# Tuning a minibinder for an Alsobacter response regulator

The target is a response regulator from Alsobacter, possibly just one domain of it.

Target sequence: MTTDPGTCGVSVETHLALECNRHVRTRGRRVSRRKTPLSPQRPYVVLLVEDEPLIALTLVDLIEELGHTAIEAMTAGDALQIFRSRDDIDLLVTDIGLPDLAGDALAAECRSAMPMLPVIFATGHNAGAAPDGPLPAPPTLRLAKPFQIQELEAAINRVMANVVPN

Starting binder: SEEDLSFEDFSEEEKKVIKKLILFLRSFTMSSKDYRKLMKELRKFAKSEDFSFTEEEIERAKKLMEYFQKNPELFRKFYRAFKKELEKQ

A model of the two together, with the target as the first chain:
Amino acid sequence: MTTDPGTCGVSVETHLALECNRHVRTRGRRVSRRKTPLSPQRPYVVLLVEDEPLIALTLVDLIEELGHTAIEAMTAGDALQIFRSRDDIDLLVTDIGLPDLAGDALAAECRSAMPMLPVIFATGHNAGAAPDGPLPAPPTLRLAKPFQIQELEAAINRVMANVVPN
Amino acid sequence: SEEDLSFEDFSEEEKKVIKKLILFLRSFTMSSKDYRKLMKELRKFAKSEDFSFTEEEIERAKKLMEYFQKNPELFRKFYRAFKKELEKQ
């Protein structure tokens, strides 16, 4: 004699046939070749603030290979002048250790005019794991240096994915 | 004079090291002010199966990085030439 107290008297099977909508019905030979579509995204205009010339040139090239436009500045002051002279900056990528003003202070200045500006900080400290879900506003990520191009690409995708146009 | 150096003033051995350096920088980004970390990452990169540096090449890469920090326009010329070679493959 078996007693099953965990089974409710709810007739779930009566509804299952009605809830089946997208089960794979196959001819047995179909294979999906496209696993993940590329995430569609428009090109972004990235303000890049990096005071080391070799790194800046490399980052500009990599941002452009990802399909975006990079506008480089060597100092926070130059970055502010560029930011204030343009209305098309989508994203700030900045080293925290700038020669004239800390990168977080730069971000705060830019956010006084554009409060939801996405920002990525390059830092010499461990950045810690970002949460997996949507980022809180304003979208901010930290990348611990040294980082790989794939980490930069993922960070861009994450901070820009939380931007909802009205 | 060093200010008159051009692409053609570098030996073929130096050009090979510059190409390896460009590949390293593209794979890895870091502040040049942290040279100890940079050299550690360069040595790790140099041991990869796809790309290797000799110890002599690592020392030359360090000196070349120091030179190009002071001469970034020449490095840009090497970088553009490298990019054109990649696009032909």
């Amino acid at each position: 004699m078996t007693t099953d107290p965990g089974t409710c008297g709810v007739s779930v099977e009566t509804h299952l046939a009605l809830e089946c909508n997208r089960h794979v019905r196959t001819r047995g030979r179909r294979v999906s070749r496209r696993k993940t579509p590329l995430s569609p995204q428009r090109p972004y205009v990235v303000l890049l603030v990096e005071d080391e010339p070799l790194i800046a040139l490399t980052l500009v090239d990599l941002i452009e290979e990802l399909g975006h436009t990079a506008i480089e500045a060597m100092t926070a002051g130059d970055a502010l002048q560029i930011f204030r002279s343009r209305d098309d900056i989508d994203l700030l990528v900045t080293d925290i250790g700038l020669p004239d003003l800390a990168g977080d202070a730069l971000a705060a200045e830019c956010r006084s005019a554009m409060p939801m500006l996405p920002v990525i900080f390059a830092t010499g400290h461990n950045a810690g794991a970002a949460p997996d879900g949507p980022l809180p506003a304003p979208p901010t990520l930290r990348l611990a240096k040294p980082f790989q191009i794939q980490e930069l690409e993922a960070a861009i995708n994450r901070v820009m994915a939380n931007v909802v146009p009205n | 004079s060093e200010e008159d150096l051009s692409f053609e003033d570098f030996s073929e051995e130096e050009k090979k090291v510059i190409k390896k350096l460009i590949l390293f920088l593209r794979s890895f980004t870091m502040s040049s002010k942290d040279y100890r970390k940079l050299m550690k990452e360069l040595r790790k990169f140099a041991k990869s199966e796809d790309f290797s540096f000799t110890e002599e090449e690592i020392e030359r890469a360090k000196k070349l990085m120091e030179y190009f920090q002071k001469n970034p326009e020449l490095f840009r010329k090497f970088y553009r030439a490298f990019k054109k070679e990649l696009e032909k493959q």

Every structure and outcome here is a model's prediction, and none has been measured experimentally.

## 1. V17A

What is your call on V17A: keep, cut or indifferent?

Prediction: Cut; binding worsens greatly. Val17, in the binder's first helix, has no steady target contact, yet the alanine mutant cannot be placed reliably on the target. Contacts do not explain this, though valine may support the binder's own fold.

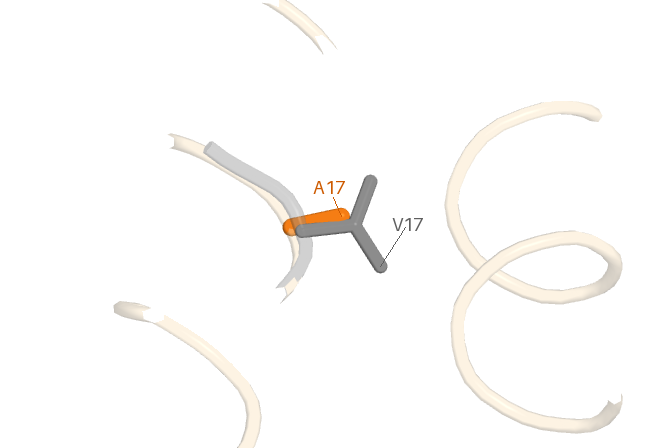
V17A overlaid on the starting pose, with the old side chain gray and the new one orange; target residues, blue in the close-ups, are too distant to appear. Throughout, dashed lines are the polar contacts of just the one model drawn; the discussion ignores those that don't recur across predictions.

## 2. R26K

How would you summarise the effect of R26K on binding?

Prediction: Much reduced binding. Arg26, in the binder's first helix, forms salt bridges with target Asp61 and Glu65. Lysine keeps the charge, but the mutant's position becomes uncertain. Arginine's longer reach and broad guanidinium group probably serve this acidic pair better.

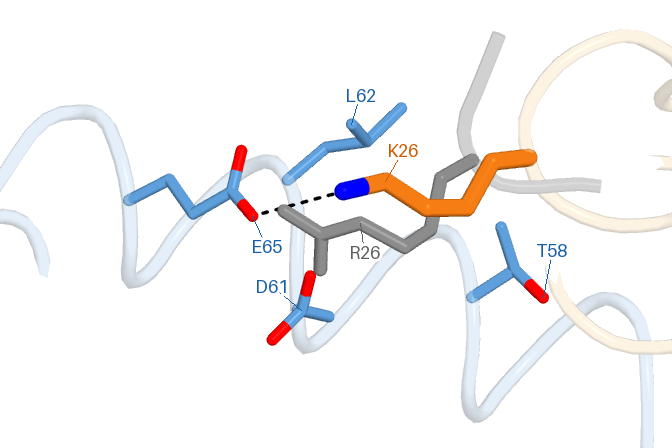
R26K with target Thr58, Asp61, Leu62 and Glu65.

## 3. F28N

Does F28N raise binding?

Prediction: It doesn't; it lowers it sharply. The binder's loop residue Phe28 rests against target Gln148, whereas the asparagine mutant finds no dependable binding arrangement. A small polar amide may be a poor substitute for hydrophobic surface here.

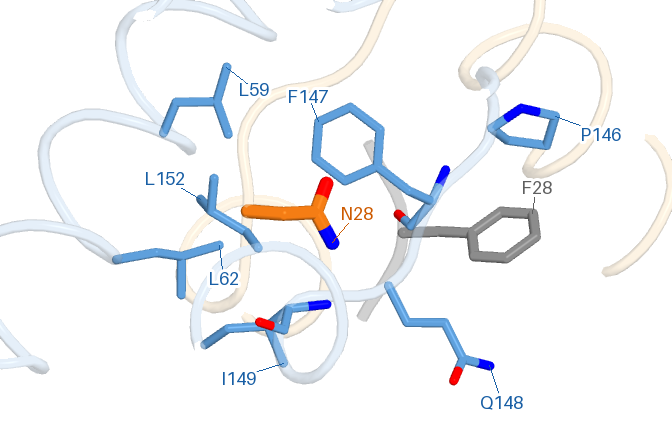
F28N overlaid on the starting pose, near target Pro146, Phe147 and Gln148.

## 4. K83N

What does K83N do to complex formation?

Prediction: Complex formation is strongly disfavoured. Lys83, in the binder's fourth helix, lies against target Asp61 and forms salt bridges with both it and Glu65. With asparagine, no convincing complex emerges, plausibly because a short, neutral side chain cannot make those bridges.

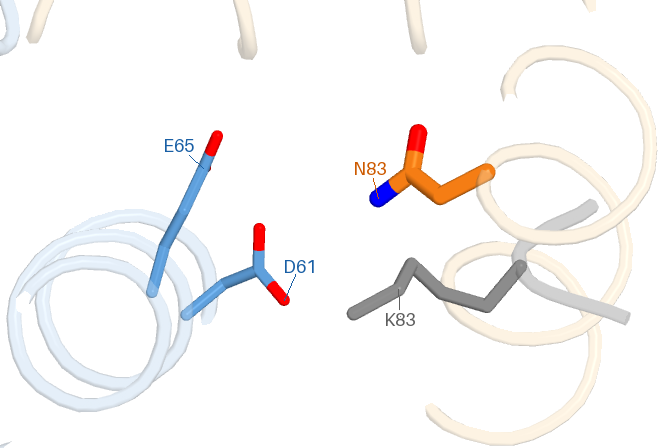
K83N with target Asp61 and Glu65.

## 5. F68Y

Does F68Y strengthen binding to the target?

Prediction: No, binding gets much weaker. Phe68, in the binder's third helix, makes a hydrophobic contact with target Leu54. Tyrosine adds only a hydroxyl, yet the model can no longer place the binder with confidence. That hydroxyl may lack room or a hydrogen-bond partner.

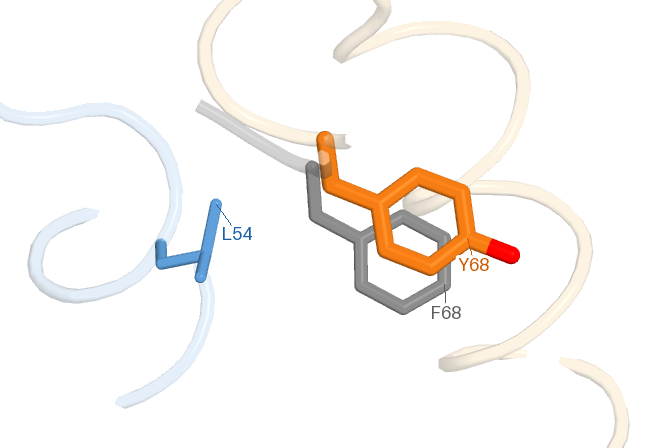
F68Y overlaid on the starting pose, beside target Leu54.

## 6. Q69E

Would you keep Q69E, cut it, or be indifferent?

Prediction: Cut; binding is far worse. Gln69, in the binder's third helix, only grazes target Glu52, Pro53 and Leu54, but the glutamate mutant has no reliable placement. Repulsion between the new negative charge and target Glu52 is a possible cause.

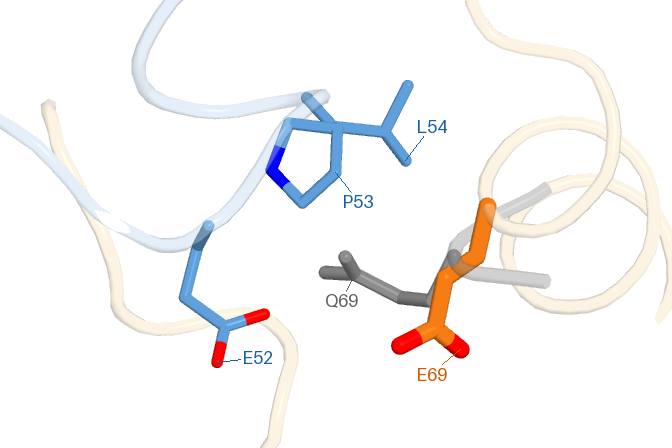
Q69E with target Glu52, Pro53 and Leu54.

## 7. L25N

What is the consequence of L25N for binding?

Prediction: Greatly reduced binding. Leu25, in the binder's first helix, brushes target Leu54, Ile55 and Thr58. Asparagine leaves the complex poorly defined, suggesting that even light contact with this largely nonpolar patch calls for a hydrophobic side chain.

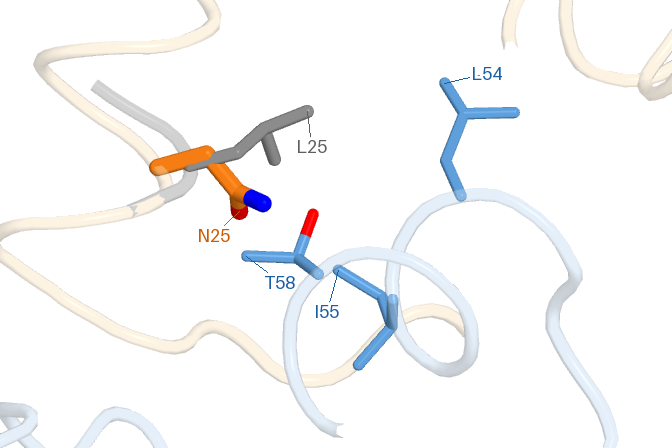
L25N overlaid on the starting pose, near target Leu54, Ile55 and Thr58.

## 8. M30P

Is binding raised by M30P?

Prediction: It is. In the binder's loop, Met30 touches target Pro146, while the new proline sits against target Ile55. The binder shifts, and its Thr29 loses contact with target Leu59. Proline restricts the backbone, so it may hold the loop in a useful shape while covering Ile55. This mutant replaces the starting design as the baseline for comparison.

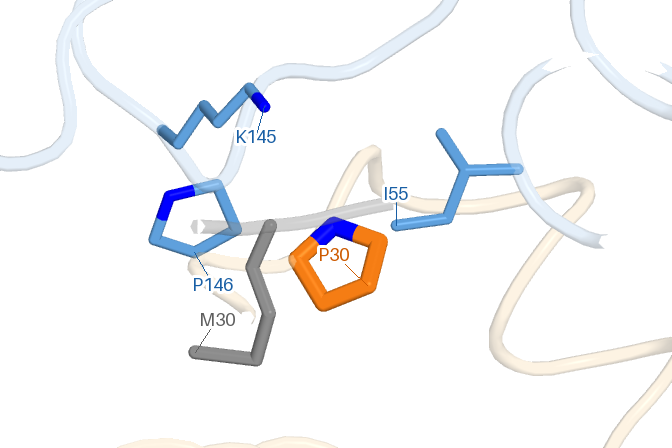
M30P with target Ile55, Lys145 and Pro146.

## 9. S31I

How does S31I affect complex formation?

Prediction: Complex formation is disfavoured. The binder's loop residue Ser31 touches target Lys145; isoleucine meets target Pro146 instead. The binder moves, its Arg26 and Tyr79 lose contact with target Thr58, and its Phe28 leaves target Gln148. The bulkier side chain seems to gain its contact at the expense of the wider fit.

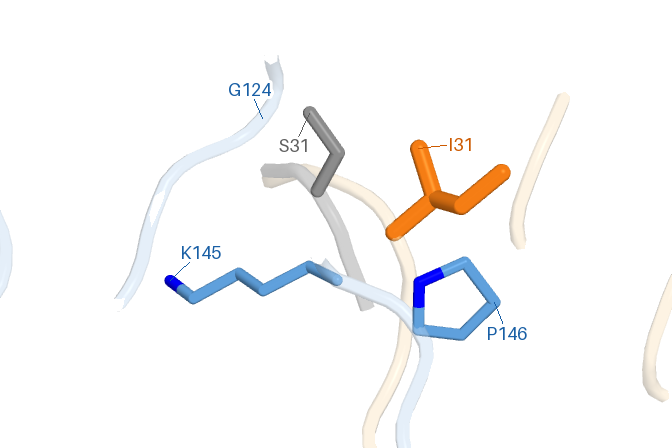
S31I with target Gly124, Lys145 and Pro146.

## 10. P30G

Does P30G make the binder hold the target more tightly?

Prediction: No, binding becomes far weaker. The baseline's Pro30 rests on target Ile55, but with glycine in the loop the binder's placement is unresolved. Glycine removes the side chain and frees the backbone, so lost contact, lost rigidity or both could be responsible.

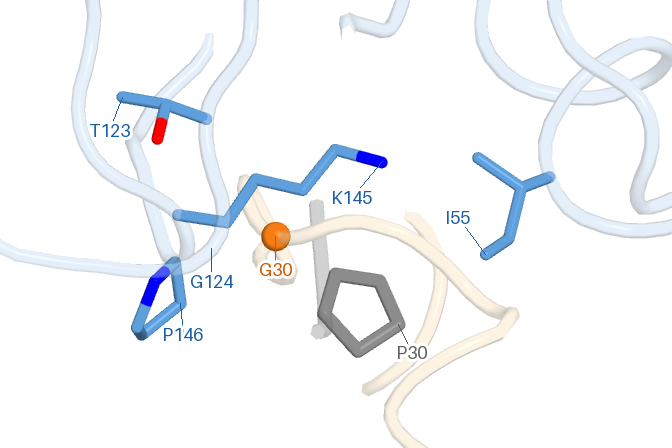
P30G overlaid on the baseline pose, near target Ile55, Lys145 and Pro146.

## 11. L25H

Keep, cut or indifferent: where does L25H fall?

Prediction: Cut; binding deteriorates sharply. In the baseline, the first helix's Leu25 lies against target Thr58. Histidine, like asparagine before it, yields no trustworthy complex. Two differently shaped polar replacements now point to a preference for a nonpolar side chain.

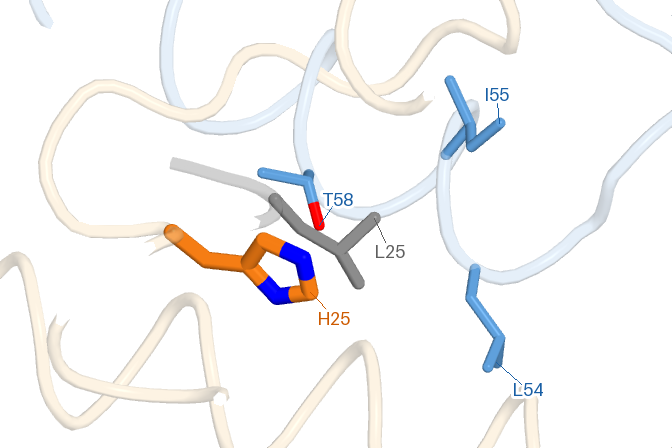
L25H overlaid on the baseline pose, near target Leu54, Ile55 and Thr58.

## 12. T29I

How would you sum up binding with T29I?

Prediction: Enhanced binding. The binder's loop residue Thr29 touches target Lys145 and Phe147, and shares a backbone-to-backbone hydrogen bond with the latter. Isoleucine keeps both interactions with Phe147 and trades Lys145 for target Leu59. It retains threonine's branching without the hydroxyl, which probably suits these hydrophobic neighbours. The baseline now carries M30P+T29I.

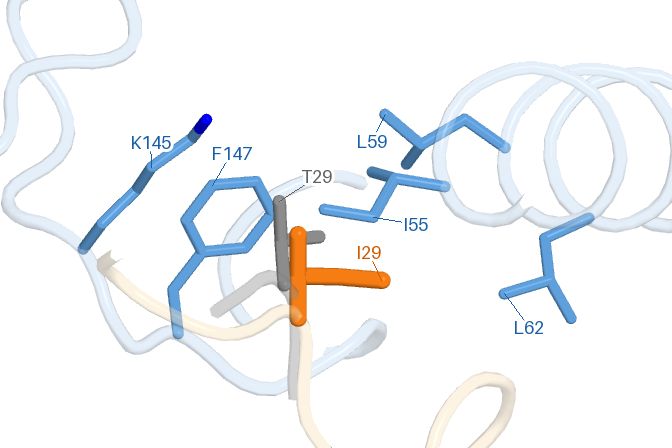
T29I with target Ile55, Leu59, Leu62, Lys145 and Phe147.

## 13. E41F

Does E41F increase binding?

Prediction: It doesn't; it lowers it. Glu41, in the binder's second helix, skims target Pro146. Phenylalanine makes fuller contact there, but the binder's Lys33 no longer nestles against target Asp51. That loss may outweigh the added hydrophobic contact.

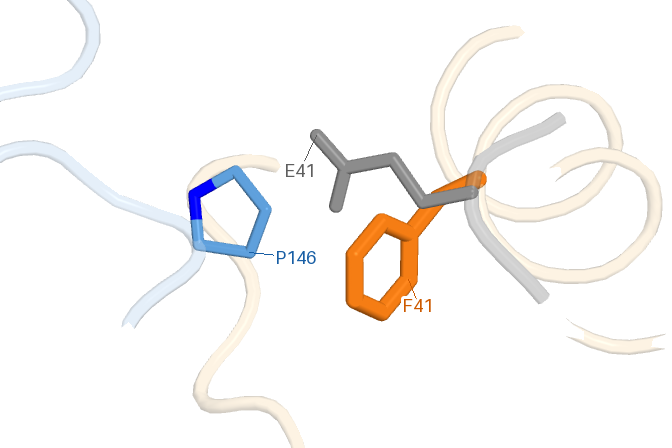
E41F beside target Pro146, with the baseline binder overlaid on the mutant's pose.

## 14. F10V

What do you expect F10V to do to complex formation?

Prediction: Complex formation is essentially unaffected. Neither phenylalanine nor valine at this binder loop position makes steady contact with the target, consistent with the flat result. The baseline keeps Phe10.

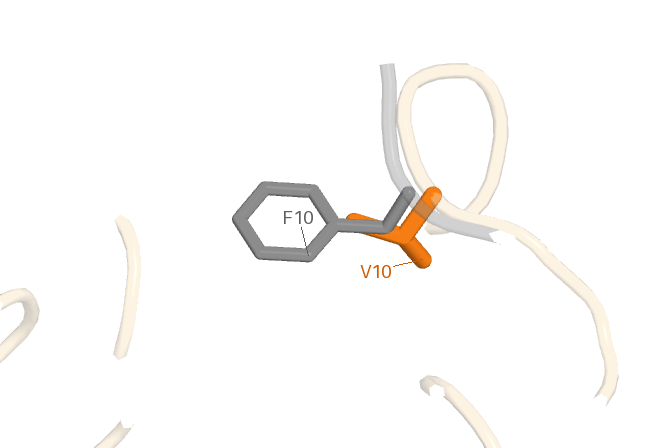
F10V, with no target residue near enough to be drawn.

## 15. F28L

Does F28L strengthen the binder's grip on the target?

Prediction: Yes, it strengthens binding. In the baseline's loop, Phe28 touches target Pro146; leucine keeps that contact and adds target Phe147. Given the asparagine result, this position seems to need hydrophobic character, with leucine fitting better than an aromatic ring. The replacement is kept.

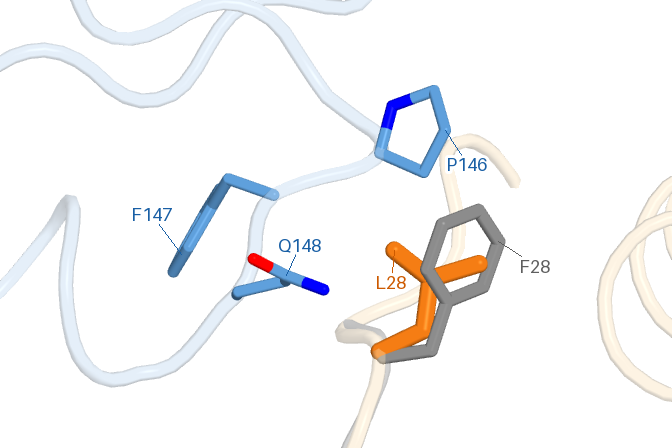
F28L with target Pro146, Phe147 and Gln148.

## The resulting design

The best design carries F28L+T29I+M30P. It is predicted to bind far better than the start, with a confidently modelled interface.

Final binder: SEEDLSFEDFSEEEKKVIKKLILFLRSLIPSSKDYRKLMKELRKFAKSEDFSFTEEEIERAKKLMEYFQKNPELFRKFYRAFKKELEKQ

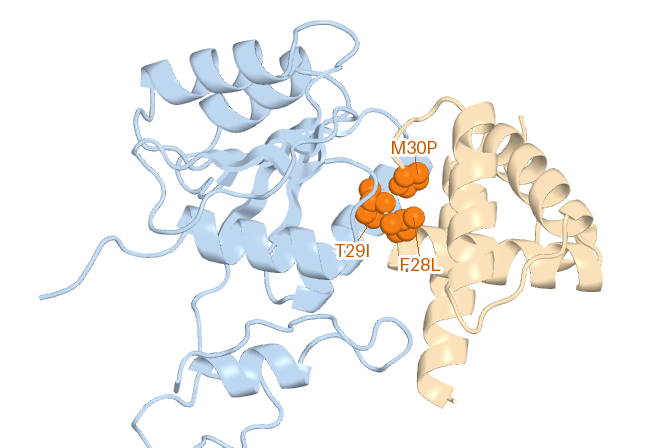
The final complex, with the target pale blue, the binder pale orange and the changed side chains as orange spheres.

## What this target wants

The predictions favour a hydrophobic, probably stiff binder loop: Leu28 against target Pro146 and Phe147, Ile29 against target Leu59 and Phe147 with its backbone hydrogen bond intact, and Pro30 against target Ile55. Beside them, small Ser31 is preferred to isoleucine.

They also favour long, positive side chains facing the target's acids: binder Arg26 and Lys83 for Asp61 and Glu65. Binder Lys33 bridges to target Asp51, though it was never varied.

On the target's helix, Thr58 and Leu54 favour nonpolar partners, binder Leu25 and Phe68. The binder's Met65, Pro72, Phe75, Arg76 and Tyr79, all unvaried, extend the contact across target Pro53 to Asp61, with Tyr79 hydrogen-bonding to Asp61.

In the binder, the predictions argue against polar replacements at 25, 28 and 68, lysine at 26, asparagine at 83, glycine at 30, phenylalanine at 41 and a negative charge at 69. They also favour keeping Val17, even though it has no steady contact with the target.